The starting design is a 73-residue minibinder that lays its N-terminal strand along the edge of a target strand and rests two helices against a neighbouring target helix. The target is an Asp23/Gls24 family envelope stress response protein from Novibacillus thermophilus, or possibly one domain of it. All structures here are computed, and every effect comes from a prediction model's score for the interface, not from measurement.

Target sequence: MKTMEHQDWTPFDQTALGTVEIAPEVIEFIAGTAALDVEGVHALSGGFVGDIQEKLGRKNVRKGIRVRIGDQEVEVALSVIMVYGSSIPRVANELQHKVKQSIETMTSLTVKRVNVYVTGVAWDK

Starting design: PVIVFPYDEDRENSIKAKQALISWYADYLSKIFPEEYVEEFSEVLKSKIKELTYSEFIDLGDEVIEEFKKENQ

The binder's I3, F5 and Y7 pair through their backbones with the target's V118, V116 and V114, while its V2 and V4 lie against target Y117. The F5 ring settles among the target's I88, P89, A92 and V118, and the binder's helices surround P89 with L21, W24, Y25 and I58. Polar contacts border this core: binder R11 and S55 hydrogen-bond to target N93, and binder D59 and D62 form salt bridges with target R90. Each mutant is compared with the parent sequence, meaning the best design up to that point.

The mutant carrying F5Y and D8S underperforms badly in silico. In the binder's strand, Y5 keeps a backbone hydrogen bond to target Q96 but loses the nonpolar packing of F5 and its pairing with V116. Binder I3 and Y7 also lose backbone bonds, to V118 and N115, although Y54 gains contact with target N93. In the loop, D8 only grazes the target's K112 and R113, and S8 makes no lasting contact. A hydroxyl is plausibly unwelcome in the nonpolar pocket, though the two changes are not separated.

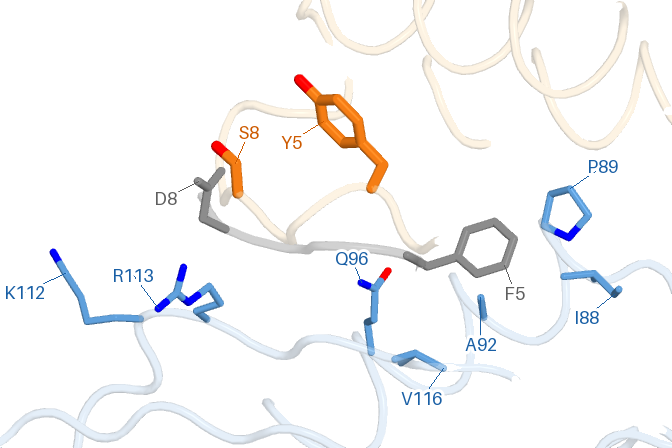
F5Y and D8S near target I88, P89, A92, Q96, K112, R113 and V116, with old side chains in gray, new ones in orange and target residues in blue. Each close-up shows one of several predicted models, with close polar atoms joined by dashes; the text follows the consensus of the predictions, so the two can differ.

With P6N and F57L, the modelled interaction gets stronger. P6 only brushes the target, whereas N6 lies against target N115 and hydrogen-bonds to it. Asparagine offers an amide to an amide, and it may also suit a strand better than proline does. Position 57, in a binder helix, has no steady target contact with either residue, so N6 is the likelier contributor. Both changes enter the parent sequence.

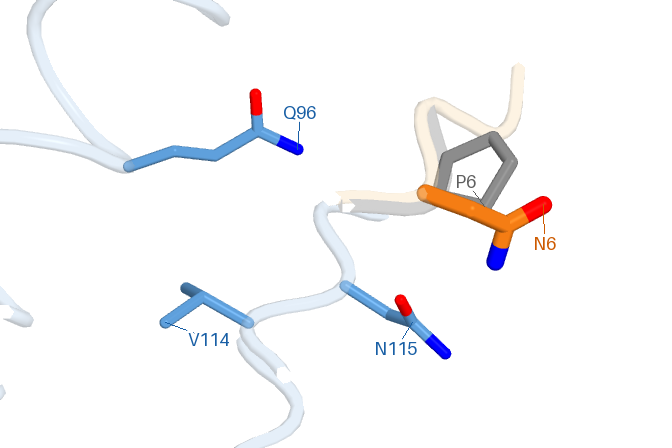
P6N beside target Q96, V114 and N115.

Combining D8E with W24Y gives a mutant that is far inferior by the score. The longer E8 reaches a salt bridge with target R113, while the smaller ring of Y24 keeps contact with target P89 but lets go of I88. These contacts do not settle which change is costly, but a new salt bridge evidently does not guarantee a gain. The parent sequence stays.

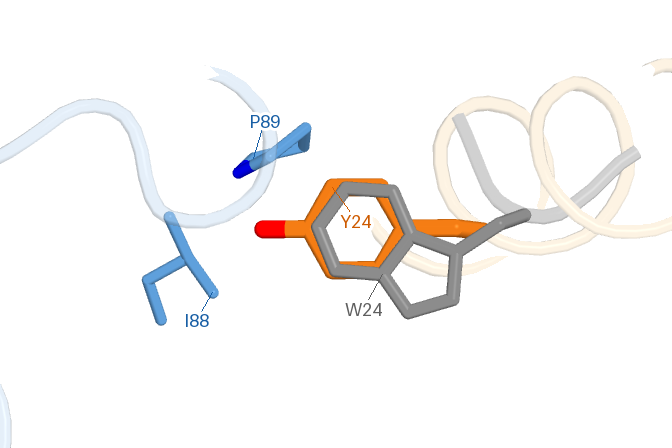
W24Y beside target I88 and P89.

L21V with Y25I makes the modelled interaction much weaker, and the binder can no longer be placed with confidence. In the parent sequence, both helix residues press on target P89. Their shorter, β-branched replacements may fail to reach the proline ring, and they are also less suited to a helix.

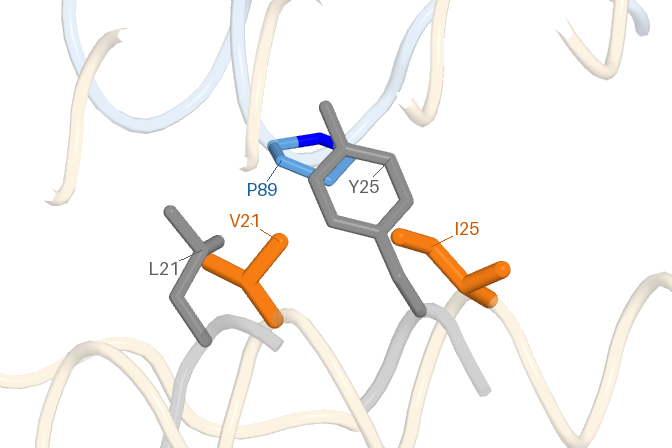
L21V and Y25I around target P89.

The I3V and N6L mutant falls far behind the parent sequence in silico. V3 preserves the backbone pairing with target V118. L6 still touches target N115, but its hydrocarbon side chain cannot make the hydrogen bond of N6. This fits the idea that position 6 benefits from a polar group, although the smaller side chain at position 3 may contribute.

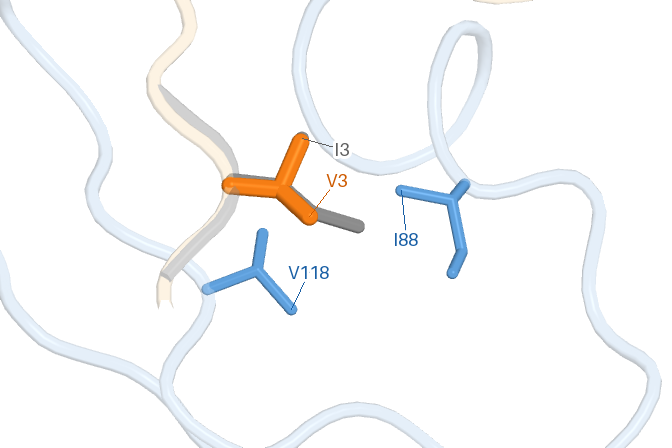
I3V near target I88 and V118.

Changing V4A and Y7W together leaves the design markedly inferior by the score. A4 still meets target Y117, with less side chain to offer. W7 retains the backbone bonds and the packing on target Q96, K100 and V114, but trades H97 for V111, K112 and R113, and binder D8 gains a salt bridge with R113. A wider footprint need not be a better fit: either the shifted ring or the thinner cover on Y117 could be responsible.

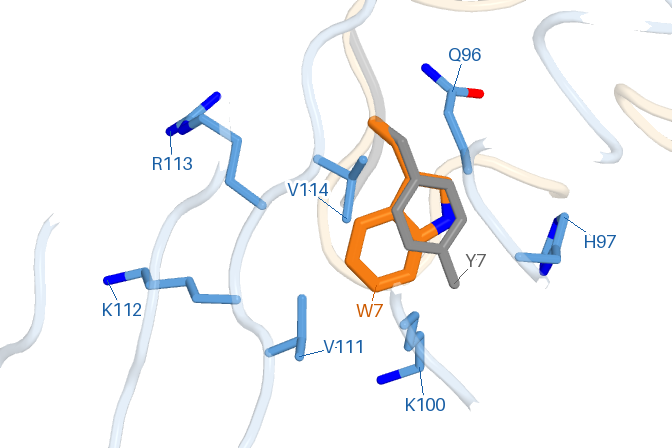
Y7W among target Q96, H97, K100, V111, K112, R113 and V114.

Under Y25S and D62Q, the modelled interaction weakens sharply, and no reliable binding position emerges. Serine lacks the ring that Y25 sets against target P89. Glutamine could in principle replace the hydrogen bond from D62 to target S87, but it has no charge for the salt bridge with R90. Either loss could loosen the binder's helices from the target.

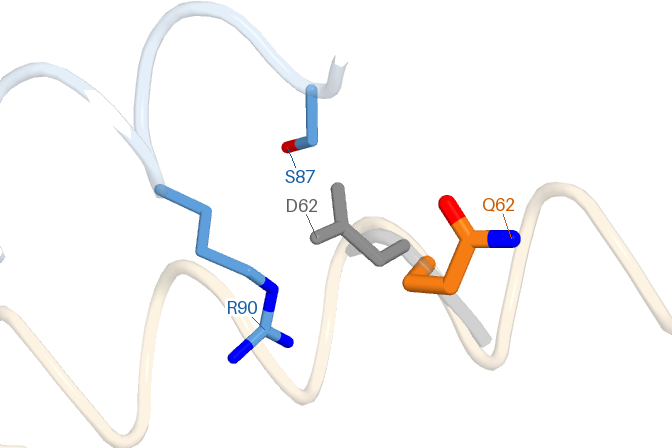
D62Q near target S87 and R90, with the mutant superimposed on the parent's pose.

The pair D8E and I58E underperforms by a wide margin in silico, leaving the binder's placement uncertain. D8 has only a glancing contact with target K112, but I58 sits against the target's P89, R90 and N93. Although R90 is positive, a carboxylate at this packed helix position probably costs more in lost nonpolar contact than it could recover. D8E, present in an earlier poor mutant, also remains suspect.

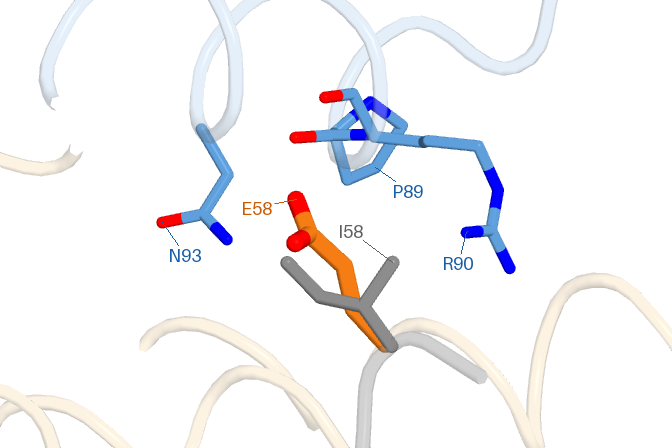
I58E near target P89, R90 and N93, with the mutant overlaid on the parent's pose.

R11V together with D59E is far inferior by the score and yields no dependable complex. Valine cannot supply the hydrogen bonds that R11 extends from the binder's loop to target N93 and Q96. Glutamate keeps the charge of D59, but its extra length may not suit the salt bridge with R90.

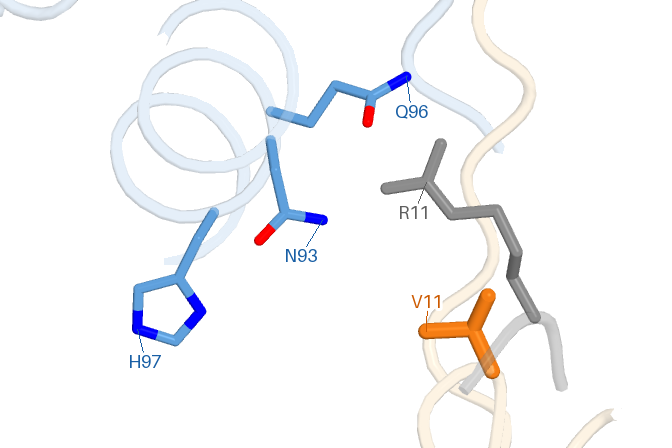
R11V near target N93, Q96 and H97.

The modelled interaction becomes much weaker with F5I and D59A, and the docking is again unresolved. Isoleucine is nonpolar but lacks the flat ring that F5 fits among the target's I88, P89, A92 and V118, while alanine removes an acidic partner of R90. Taken with F5Y, this suggests that the pocket selects for shape as well as nonpolar character.

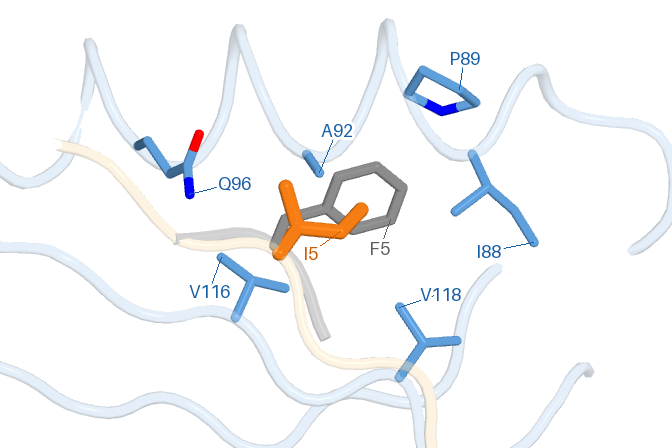
F5I among target I88, P89, A92, Q96, V116 and V118.

A mutant with Y7E and R11H does far worse in silico, and the model finds no convincing way to seat it. Glutamate removes the aromatic surface that Y7 spreads over the target's Q96, H97, K100 and V114. Histidine can form hydrogen bonds, but it may be too short to reach N93 and Q96 as R11 does.

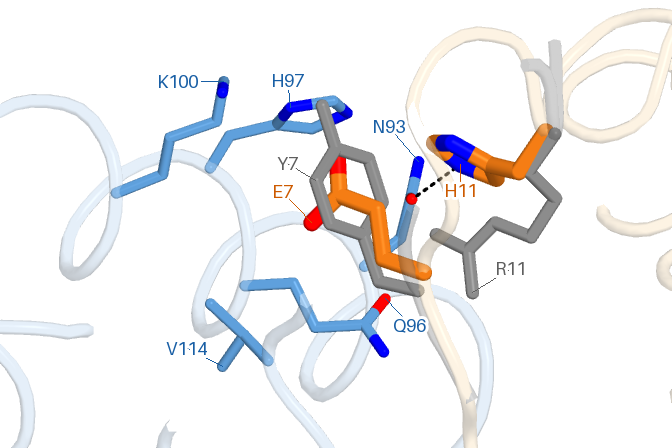
Y7E and R11H near target N93, Q96, H97, K100 and V114.

S55R and D62Q greatly weaken the modelled interaction, leaving no well-defined pose. A bulky cation replaces the small serine that hydrogen-bonds to target N93, and D62 again loses the charge that pairs with R90. Both changes make this binder helix less negative, which plausibly suits the target's arginine poorly.

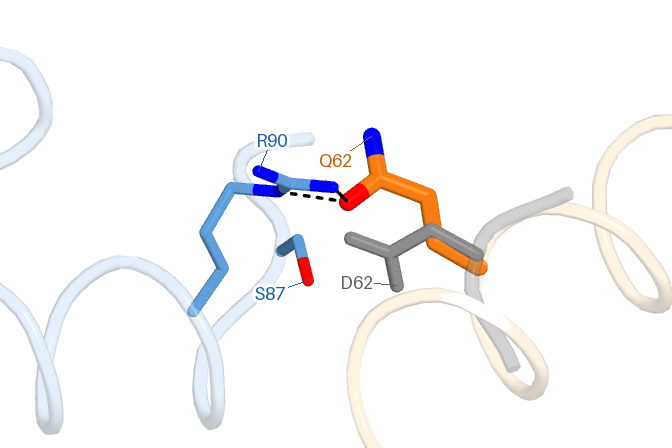
D62Q beside target S87 and R90.

With V2P and W24Y, the mutant outperforms the parent sequence in silico. P2 keeps the contact with target Y117 and adds T119, and its rigid ring may steady the approach to the binder's strand. Y24 again touches P89 without I88. W24Y is therefore tolerable in this company, which shifts suspicion for its earlier poor showing toward D8E. Both changes are carried forward.

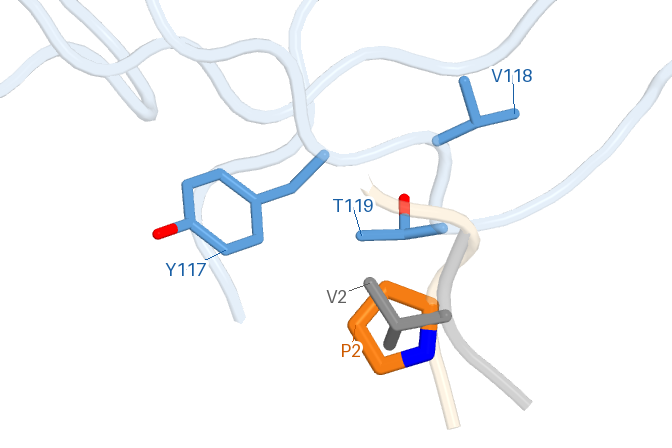
V2P beside target Y117, V118 and T119.

Y25T with S55L is greatly inferior by the score, and the binder's position becomes doubtful. Threonine, like isoleucine and serine before it, lacks the broad ring that Y25 presents to target P89. Leucine cannot reproduce the hydrogen bond from S55 to N93. The pattern suggests a need for a large ring at position 25, though no mutant tests that alone.

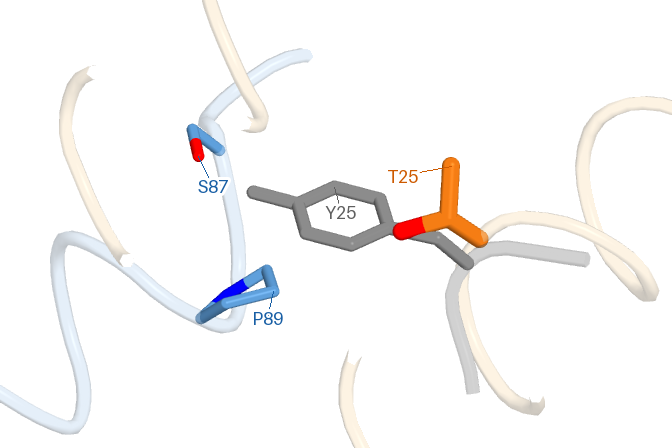
Y25T near target S87 and P89, with the mutant placed in the parent's pose.

E9P and A17R strengthen the modelled interaction. E9 merely skims target K112, whereas P9 nestles against K100 and K112 and may stiffen the binder's loop. A17 has no steady target contact, but R17 reaches from its helix to hydrogen-bond with N93 and Q96, while binder R11 loses both bonds and S55 loses its bond to N93. The binder also gains a salt bridge from D10 to K112, a hydrogen bond from E12 to H97, and contact between Y24 and I88. The gain may lie in this whole rearrangement, and both changes join the parent sequence.

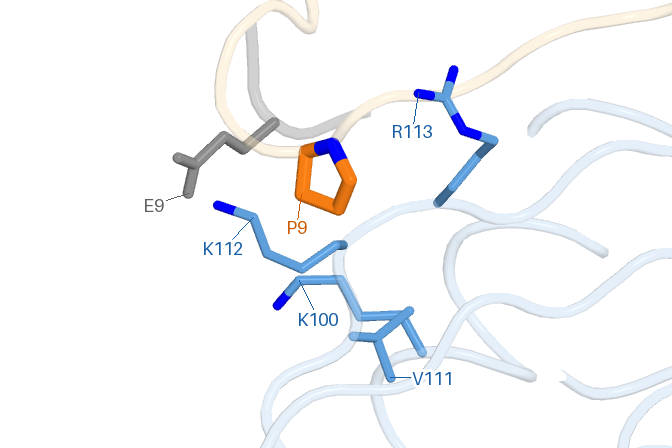
E9P near target K100, V111, K112 and R113.

The I3F and L21W mutant underperforms heavily in silico and has no trustworthy pose. I3 pairs with target V118 and L21 rests on P89, so the larger aromatic side chains may crowd the strand and helix where they meet the target. Both positions have now fared poorly with smaller and larger residues, always alongside another change.

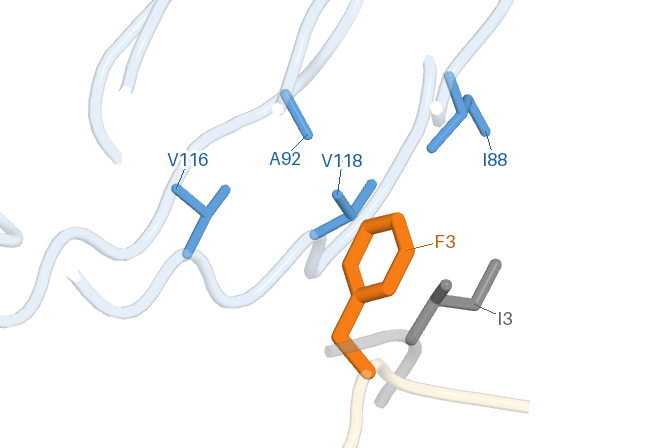
I3F near target I88, A92, V116 and V118.

The best design overall carries V2P, P6N, E9P, A17R, W24Y and F57L. It is far superior to the starting design by the score, and its interface is predicted with confidence.

Final design: PPIVFNYDPDRENSIKRKQALISYYADYLSKIFPEEYVEEFSEVLKSKIKELTYSELIDLGDEVIEEFKKENQ

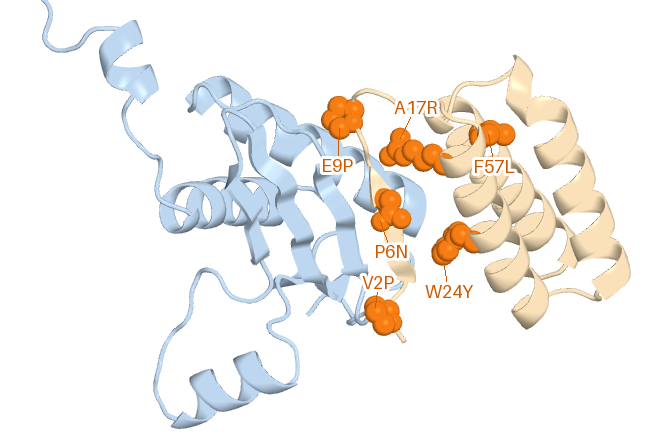
The whole final complex, with the target in pale blue, the binder in pale orange and side chains that differ from the start as orange spheres.

For this target, the predictions favor a binder strand paired with V114, V116 and V118. That strand does best with isoleucine at position 3, valine at 4 against Y117, phenylalanine at 5 in the nonpolar pocket, asparagine at 6 facing N115 and tyrosine at 7 across Q96, H97 and K100, with prolines flanking it at 2 and 9. Target P89 is best surrounded by medium-sized aliphatic side chains at binder positions 21 and 58 and aromatic rings at 24 and 25. At the polar rim, the predictions favor aspartates at 59 and 62 for R90, and an arginine that reaches N93 and Q96, supplied in the final design from position 17. Since every change comes paired, these preferences are inferences. They argue against resizing the residues at 3 and 21, replacing the rings at 5, 7 and 25, putting a charge at 58, neutralizing the partners of R90, or altering D8 for the sake of a peripheral salt bridge.